# Side-chain changes in a minibinder against a streptococcal monooxygenase

The target was an antibiotic biosynthesis monooxygenase from Streptococcus: MNPEKQAPIMRLFELEPIPSTMERFQKIGKENLLQSINHEEGTLVMASCHYDNPEQQVVFEVYKDEASYREHIQSDHFKTFLDYASDGLKSSRVIILQAELLFEKAERKIFENASTLAIHLAKISLAPENAASFKAILNEEMATSIAKESGVLALFCGRSLEDLSQWYFFEVYQNQEAYQQHIESAHFKKYVQDSADIVLNKEIVTLTGHILVSQGKAQYLS

The starting design was a 63-residue minibinder: SRRRREENRVQYEVIYEVFFSPNSNLNAEERSFLARTLRELLAAFGAGEGRREFLEIYRREFG

Predicted starting complex, target first:
């Protein structure tokens, strides 16, 4: 009997700590990410970043499956974060993503200071009926990028469950030079050309990284 | 006790869903109110009924 393989669980959180609690947020958040990656085999990726405004925090998470996700949310280190969140956050929002493609370098990654990485959050919209064509174009580009570019550390994408026209990309590069080399590559330019007729809108934001941890095992094609 | 552990487990599961629901737009005062309300309902009615009563209040007032 071959049980059906579950898709990875992807979550993107937008959090606004009350400014006077920012130090607590950073301390409790760092502990949550480190304890998770060190003790939870099925917690594949966790990153804490912020937009240009440091009060606008972004947390990106990937879990192997539903059971791994449930293990994480029942952990003491996550419960400590929830206790903080009860009175420490001005606002909180989750974007639930259907995983589409996950590619990363195979090594385990622990960046306790992720500010030297180039981290990009891209939002791309297209008609839902073009998802299969877009995925095929992305698969070629992402596989080539991970295989050929030492400075491309991770390329993750999924679609919003609330709006299947909206694709989110969480991209991790060793530094800004690696990102620049990536967008000048032939395989990136081919992706841009091949997807031009189906991409309706594209927004790319640079995030400042605080901490990024990964098992190096996030690999998926929907 | 087993009842107390069950109530605690349900408390954290429900709080996670409320605080990080895609439709959530709660401020700190609202989160504190909801966390307290849930704890009181679980204590008064137990894990099953307390959860149902809380979700009814939450859906009515914040849904």
């Amino acid at each position: 009997m071959n049980p059906e393989k579950q898709a990875p669980i992807m979550r993107l959180f937008e959090l606004e700590p009350i400014p006077s609690t920012m130090e607590r947020f950073q301390k409790i958040g760092k502990e949550n990410l480190l304890q998770s990656i060190n003790h939870e085999e099925g917690t594949l990726v966790m990153a804490s970043c912020h937009y240009d405004n440091p009060e606008q925090q972004v947390v990106f998470e990937v879990y192997k499956d539903e059971a791994s996700y449930r293990e994480h949310i029942q952990s003491d280190h996550f419960k400590t974060f929830l206790d903080y969140a009860s009175d420490g956050l001005k606002s909180s929002r989750v974007i639930i993503l259907q995983a589409e493609l996950l590619f990363e370098k195979a090594e385990r990654k622990i960046f306790e200071n992720a500010s030297t990485l180039a981290i990009h959050l891209a939002k791309i919209s297209l008609a839902p009926e073009n998802a299969a064509s877009f995925k095929a174009i992305l698969n070629e580009e992402m596989a080539t990028s991970i295989a050929k570019e030492s400075g491309v550390l991770a390329l993750f994408c999924g679609r919003s469950l609330e709006d299947l026209s909206q694709w989110y990309f969480f991209e991790v590069y060793q530094n800004q030079e690696a990102y620049q080399q990536h967008i000048e590559s032939a395989h990136f330019k081919k992706y841009v050309q091949d997807s031009a007729d189906i991409v309706l809108n594209k927004e790319i934001v640079t995030l400042t990284g605080h901490i990024l941890v990964s098992q190096g095992k996030a690999q998926y094609l929907s | 006790s087993r009842r107390r552990r069950e109530e605690n487990r349900v408390q954290y599961e429900v709080i996670y869903e409320v605080f990080f629901s895609p439709n959530s737009n709660l401020n700190a005062e609202e989160r504190s109110f909801l966390a307290r309300t849930l704890r009181e309902l679980l204590a008064a009615f137990g894990a099953g009924e307390g959860r149902r009563e809380f979700l009814e209040i939450y859906r009515r007032e914040f849904g």

The site had a helical part, including target residues Tyr69, Ile73, Phe78, Lys79, Phe81, Leu82, Asp83 and Ser86. Strands contributed Phe13, Lys90, Ser92, Val94 and Ile96, among others, and loops supplied Ile18, Leu89 and Glu162. Every structure and binding outcome described here was computed rather than measured. The starting design, which could not be placed confidently on the target, served as the first running best.

Variant 1. Mutating serine 21 to tryptophan, in a binder loop, was predicted to weaken contact with the target. Neither design had a reliable position on the target, so no contact explained why the bulky ring fared worse.

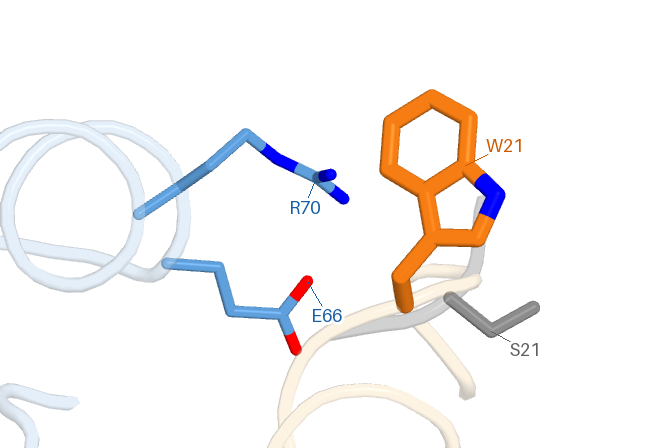
Serine 21 to tryptophan near target Glu66 and Arg70, with the old binder laid onto the new pose, the old side chain gray, the new one orange and target residues blue. The close-ups each come from a single predicted structure, whose polar contacts are dashed; only those that persist from model to model count as bonds in the text.

Variant 2. Carrying tyrosine 12 to glutamate in its first helix, the design was probably a weaker binder than the running best. An aromatic ring gave way to a negative charge, but both poses were too uncertain to show what that changed.

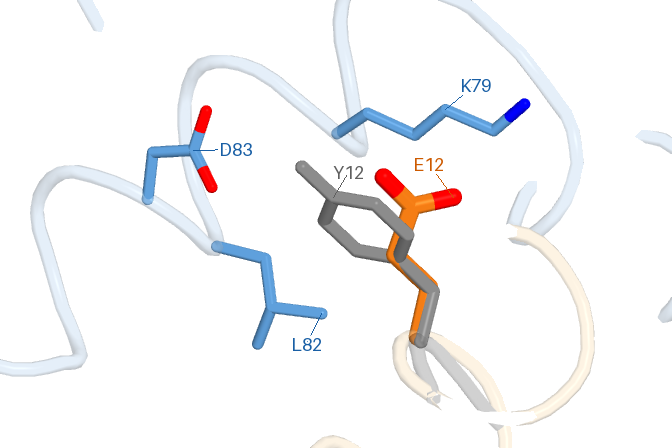
Tyrosine 12 to glutamate, with target Lys79, Leu82 and Asp83.

Variant 3. The tyrosine 16 to histidine variant looked like a worse binder than the running best in the prediction. This position lay one helical turn farther along. The smaller, more polar ring may have offered less hydrophobic surface, though no dependable pose supported that reading.

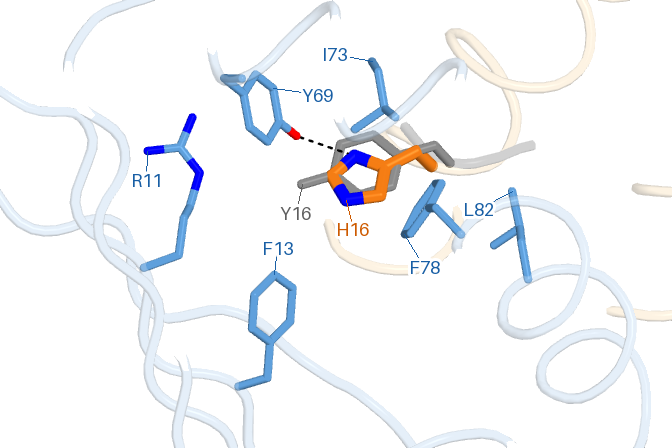
Tyrosine 16 to histidine, with target Tyr69, Ile73, Phe78 and Leu82.

Variant 4. When tyrosine 12 to glutamine and tyrosine 16 to phenylalanine were applied together, binding was expected to weaken. One mutation removed a ring and the other only a hydroxyl. The pose remained unresolved, and their effects could not be separated.

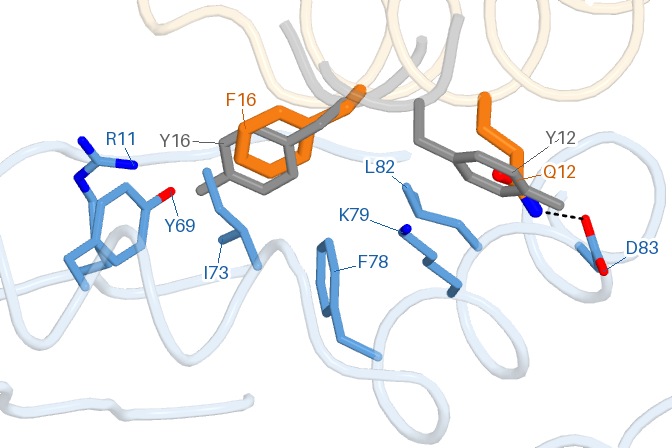
Tyrosine 12 to glutamine and tyrosine 16 to phenylalanine, with target Tyr69, Phe78, Lys79 and Asp83.

Variant 5. With phenylalanine 19 changed to glutamate, the design was predicted to bind more weakly than the running best. Exchanging hydrophobic surface for charge on the first helix may have been costly, but there were no trustworthy contacts to compare.

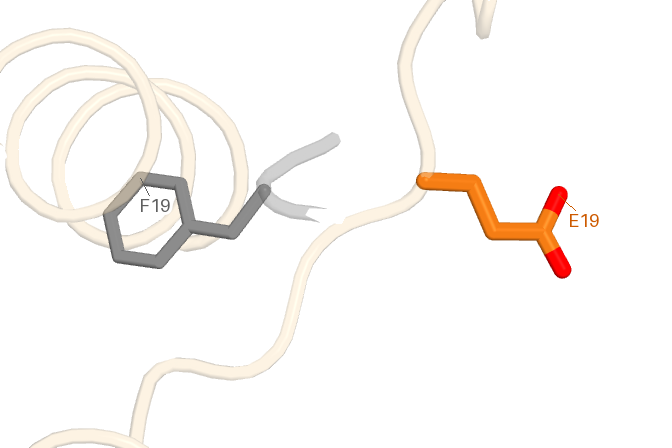
Phenylalanine 19 to glutamate, with the old binder laid onto the new pose.

Variant 6. The arginine 31 to leucine variant was modelled as a worse binder than the running best. The second helix lost a long, charged hydrogen-bond donor, and the uncertain placement left the cause open. The starting design remained the running best.

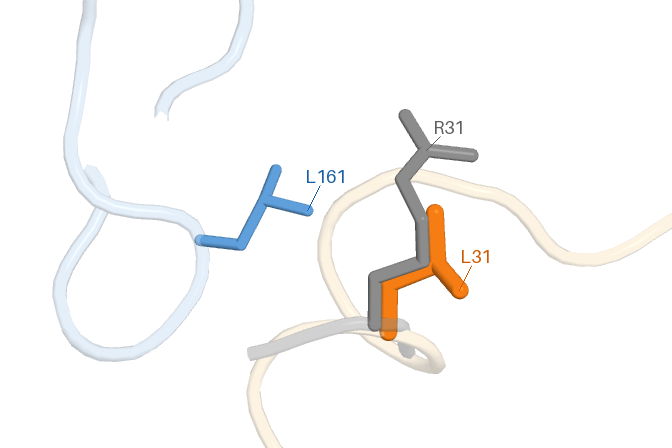
Arginine 31 to leucine near target Leu161, with the old binder laid onto the new pose.

Variant 7. When isoleucine 15 was mutated to leucine, contact with the target was predicted to strengthen. The binder now took a confident pose, with Leu15 on its first helix just grazing target Leu82. So light a contact hardly explained the gain, but leucine generally suits helices better than beta-branched isoleucine and may have steadied this one. The mutation was carried forward.

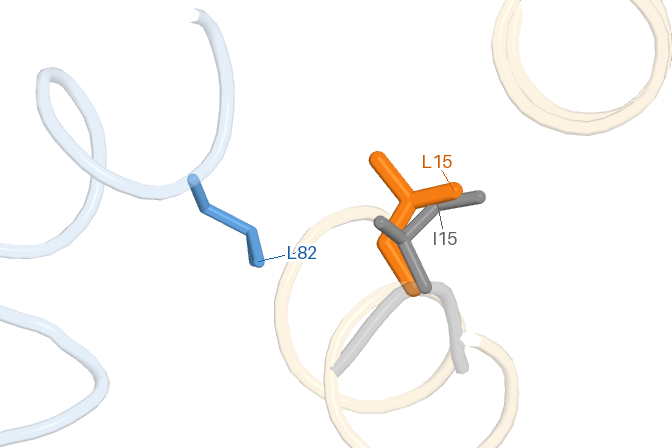
Isoleucine 15 to leucine, with target Leu82.

Variant 8. Carrying tyrosine 12 to alanine and serine 32 to aspartate, the design was expected to bind more weakly than the running best. Binder Tyr12 had rested against target Lys79, Leu82 and Asp83 and hydrogen-bonded to Asp83. Ser32, on the binder's second helix, had shared a backbone-to-backbone hydrogen bond with target Ser86. The variant had no reliable pose. Losing the ring and its hydroxyl was a plausible cause, although the aspartate could also have contributed.

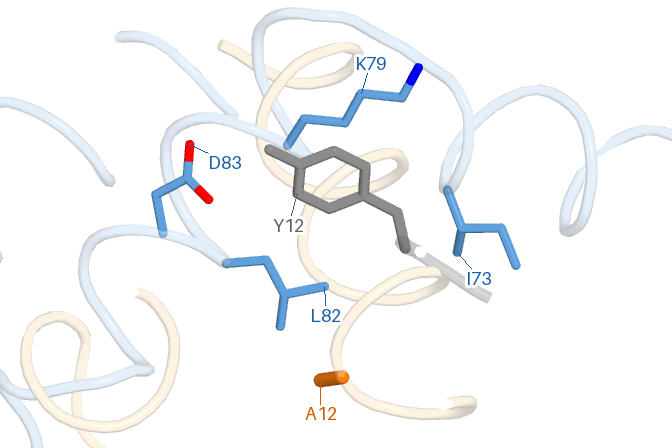
Tyrosine 12 to alanine, laid onto the earlier pose, with target Ile73, Lys79, Leu82 and Asp83.

Variant 9. The leucine 26 to methionine variant looked neither better nor worse than the running best in predicted binding. In the binder's loop, leucine had brushed target Lys90, and methionine brushed both Lys90 and Ser91. Elsewhere, binder Tyr16 traded contact with target Phe13 for Ile73. Position 26 seemed peripheral enough to accept either side chain, and leucine stayed.

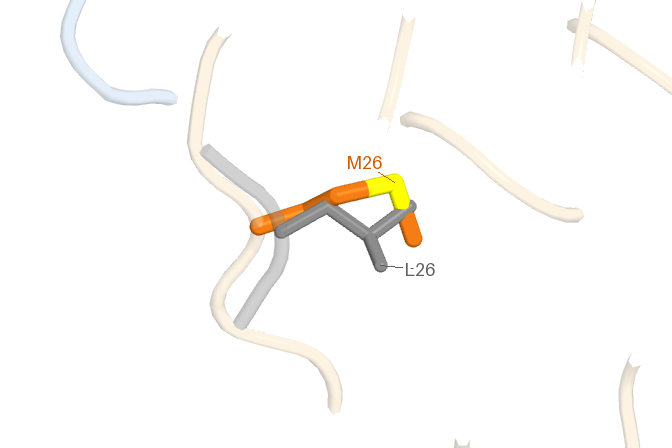
Leucine 26 to methionine in close-up.

Variant 10. Mutating phenylalanine 20 to alanine was predicted to weaken binding greatly. From the first helix, the ring had nestled against target Phe13, Leu82, Leu89 and Ser92, bridging the helical and strand parts of the site. With alanine the pose became uncertain, probably because a methyl group could not fill that largely hydrophobic space.

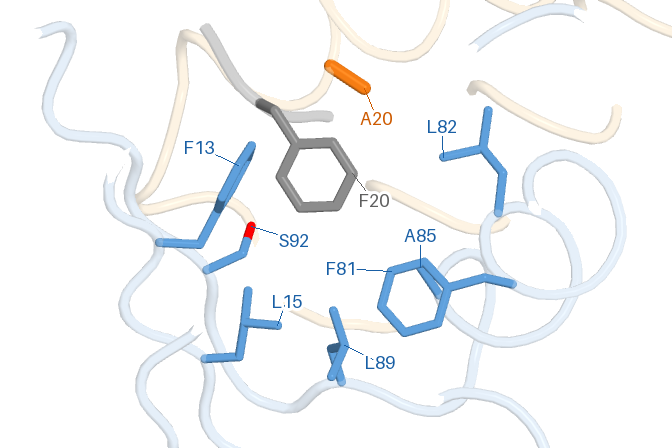
Phenylalanine 20 to alanine, laid onto the earlier pose, with target Phe13, Phe81, Leu82, Leu89 and Ser92.

Variant 11. Carrying tyrosine 12 to tryptophan and tyrosine 16 to isoleucine, the design was computed to be a far weaker binder than the running best. Binder Tyr12 had hydrogen-bonded to target Asp83, while Tyr16 had lain against target Phe13, Tyr69 and Phe78 and hydrogen-bonded to Tyr69. No dependable placement survived. Tryptophan may have been too bulky, isoleucine too short, or both.

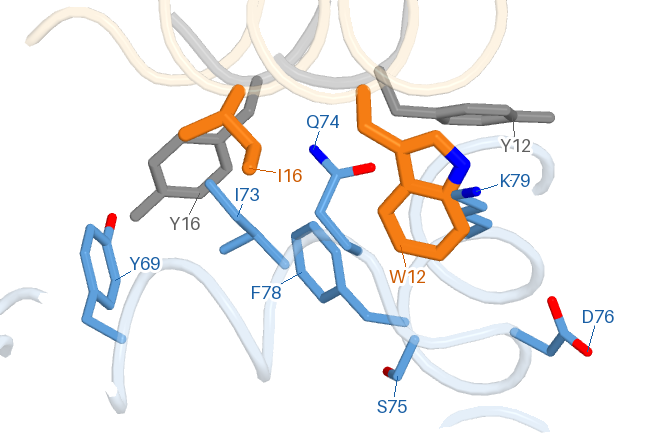
Tyrosine 12 to tryptophan and tyrosine 16 to isoleucine, laid onto the earlier pose, with target Tyr69, Ile73, Phe78 and Lys79.

Variant 12. The glutamine 11 to tyrosine variant looked like a far better binder than the running best in the prediction. Glutamine at this first-helix position had made no consistent target contact, and tyrosine only skimmed target Asp83. More changed elsewhere: binder Tyr16 gained packing against target Ile73 and Leu82 while leaving Phe13, and binder Phe20 reached target Phe81. Binder Asn8 lost its hydrogen bond to target Lys79, and binder Arg9 its contact with target Gln74. The benefit may therefore have come indirectly, through better seating of the helix's other rings. Tyr11 was carried forward with Leu15.

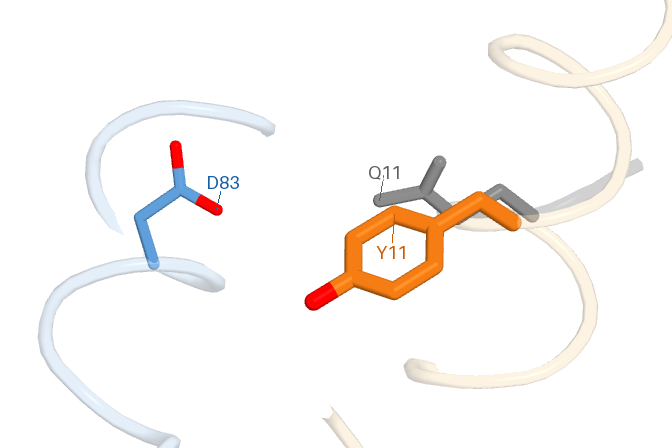
Glutamine 11 to tyrosine, with target Asp83.

Variant 13. When proline 22 was changed to phenylalanine, contact with the target was expected to weaken. The loop proline had sat against target Val94 and Ile96, whereas phenylalanine found no lasting partner. Binder Asn23 gained contact with target Val94 and a hydrogen bond to Glu162, but target Ser92 lost both its hydrogen bond to binder Phe19 and its packing against binder Phe20. Proline's rigid ring probably helped shape the loop to the strand.

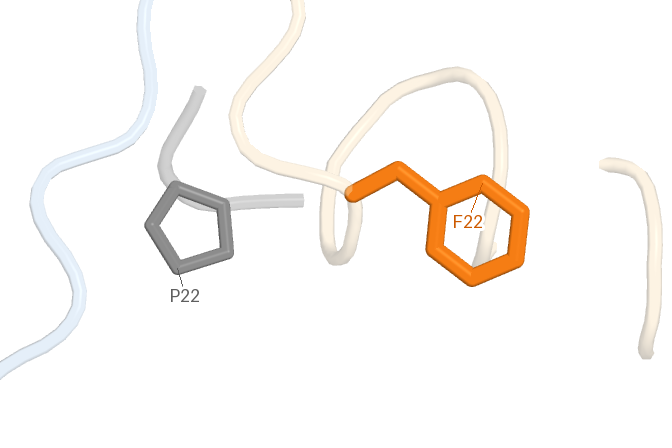
Proline 22 to phenylalanine, with the old binder laid onto the new pose.

Variant 14. With tyrosine 16 mutated to arginine, the design was predicted to bind far more weakly than the running best. The ring had fitted among target Tyr69, Ile73, Phe78 and Leu82, with a hydrogen bond to Tyr69. Arginine left the binder without a settled pose, suggesting that this hydrophobic patch accommodated a charge poorly.

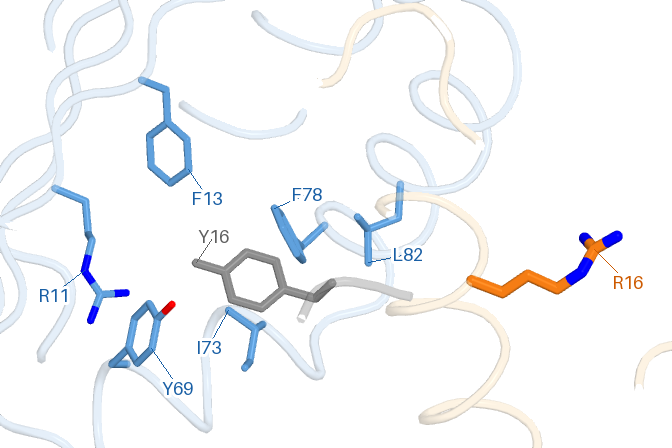
Tyrosine 16 to arginine, laid onto the earlier pose, with target Arg11, Tyr69, Ile73, Phe78 and Leu82.

Variant 15. The variant combining leucine 15 to tyrosine and tyrosine 16 to valine was modelled as a far worse binder than the running best. Binder Leu15 had lightly touched target Leu82 while Tyr16 covered the hydrophobic patch, and afterward the placement was unreliable. A ring at position 15 apparently could not replace one at 16, although neither mutation was tested alone.

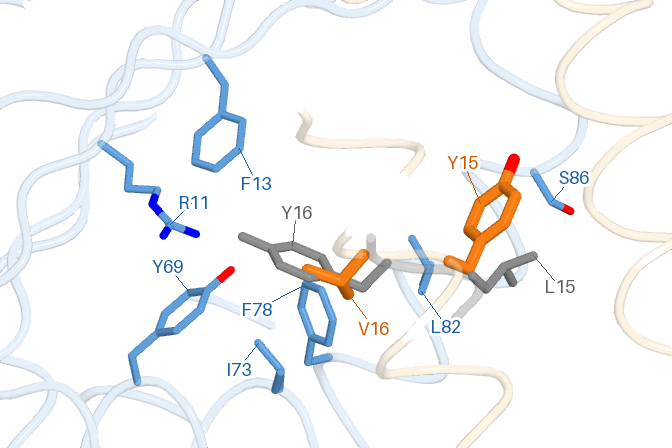
Leucine 15 to tyrosine and tyrosine 16 to valine, with target Tyr69, Ile73, Phe78, Leu82 and Ser86.

Variant 16. When tyrosine 16 to phenylalanine and asparagine 23 to glycine were applied, binding was predicted to strengthen. Binder Phe16 kept the packing against target Tyr69, Ile73, Phe78 and Leu82 without the hydrogen bond to Tyr69. In the loop, glycine grazed target Glu162 as asparagine had. The less polar ring may have suited the patch, or glycine may have eased the loop's turn, and neither could be credited alone. Phe16 had also appeared in the weaker variant 4, but in a different background that lacked Tyr12. Both mutations were carried forward.

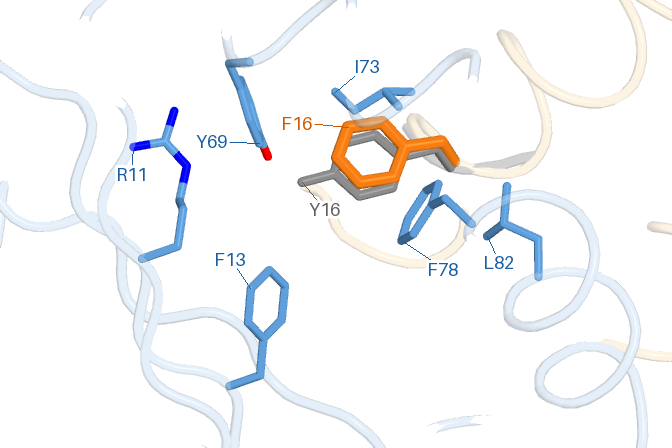
Tyrosine 16 to phenylalanine, with target Tyr69, Ile73, Phe78 and Leu82.

Variant 17. Carrying alanine 28 to arginine, the design was expected to be a weaker binder than the running best. This second-helix alanine had made glancing contact with target Ile18, Ser86, Leu89 and Lys90. Arginine pressed against target Ile18 and Asp87 and formed a salt bridge with Asp87, but binder Arg31 lost its hydrogen bond to target Ser92. The salt bridge apparently did not repay the disturbance caused by the larger side chain.

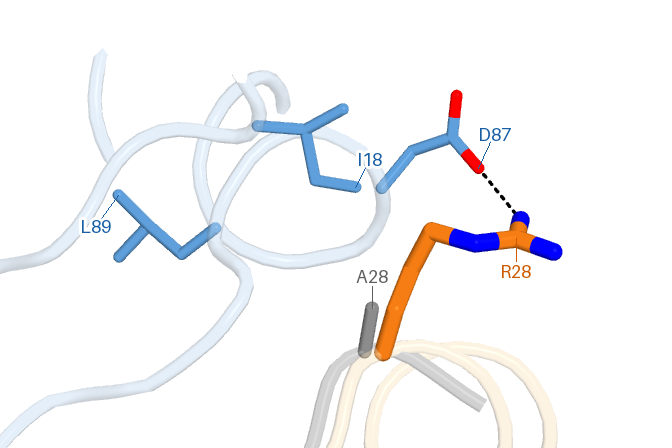
Alanine 28 to arginine, with target Ile18, Asp87 and Leu89.

Variant 18. The variant with tyrosine 11 to glutamate and phenylalanine 16 to isoleucine looked far worse than the running best in predicted binding. Binder Tyr11 had skimmed target Asp83 and binder Phe16 had filled the hydrophobic patch, but the new design could not be placed with confidence. Glutamate may have repelled Asp83, and isoleucine may have lacked the ring's reach.

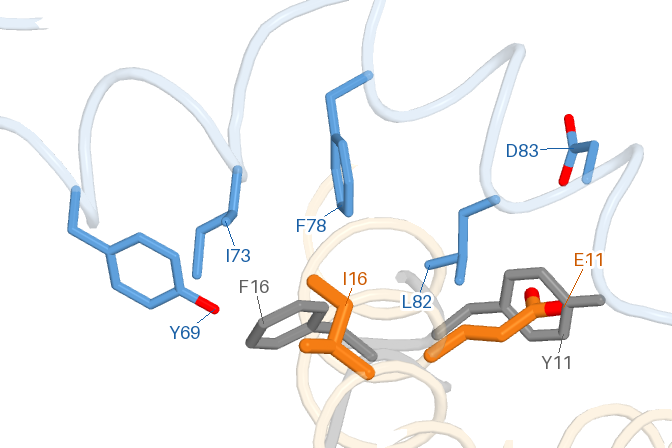
Tyrosine 11 to glutamate and phenylalanine 16 to isoleucine, with target Tyr69, Ile73, Phe78, Leu82 and Asp83.

The best design overall was variant 16, which carried glutamine 11 to tyrosine, isoleucine 15 to leucine, tyrosine 16 to phenylalanine and asparagine 23 to glycine. It had a confidently modelled interface and was predicted to bind far better than the start.

Its sequence was: SRRRREENRVYYEVLFEVFFSPGSNLNAEERSFLARTLRELLAAFGAGEGRREFLEIYRREFG

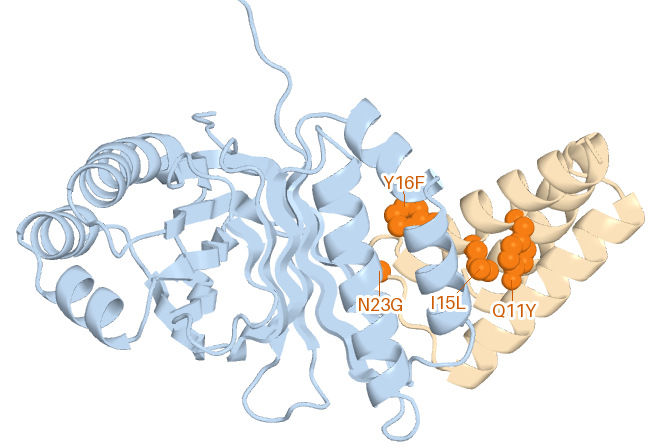
The whole final complex, with the target pale blue, the binder pale orange and side chains that differ from the start as orange spheres.

For this target, the predictions favored an aromatic face on the binder's first helix. Tyr12 lay against target Lys79 and Leu82 and hydrogen-bonded to Asp83. Position 16 did best with phenylalanine or tyrosine against target Tyr69, Ile73, Phe78 and Leu82. Binder Phe19 covered target Ala85 and Ser86, while Phe20 fitted among target Phe13, Phe81, Leu82 and Ser92. At the edge of this face, tyrosine at 11 and leucine at 15 were favored despite little direct contact.

Beyond that helix, the favored binder kept Pro22 against target Ile96 and a small residue at 28. Its Arg31 hydrogen-bonded to target Ser92 and the backbone of Ala85 and Leu89, and its Ser32 made a backbone hydrogen bond with target Ser86. The predictions argued against replacing the central rings with small or charged side chains, and against adding bulk at binder positions 21, 22 or 28, even where it brought a new salt bridge.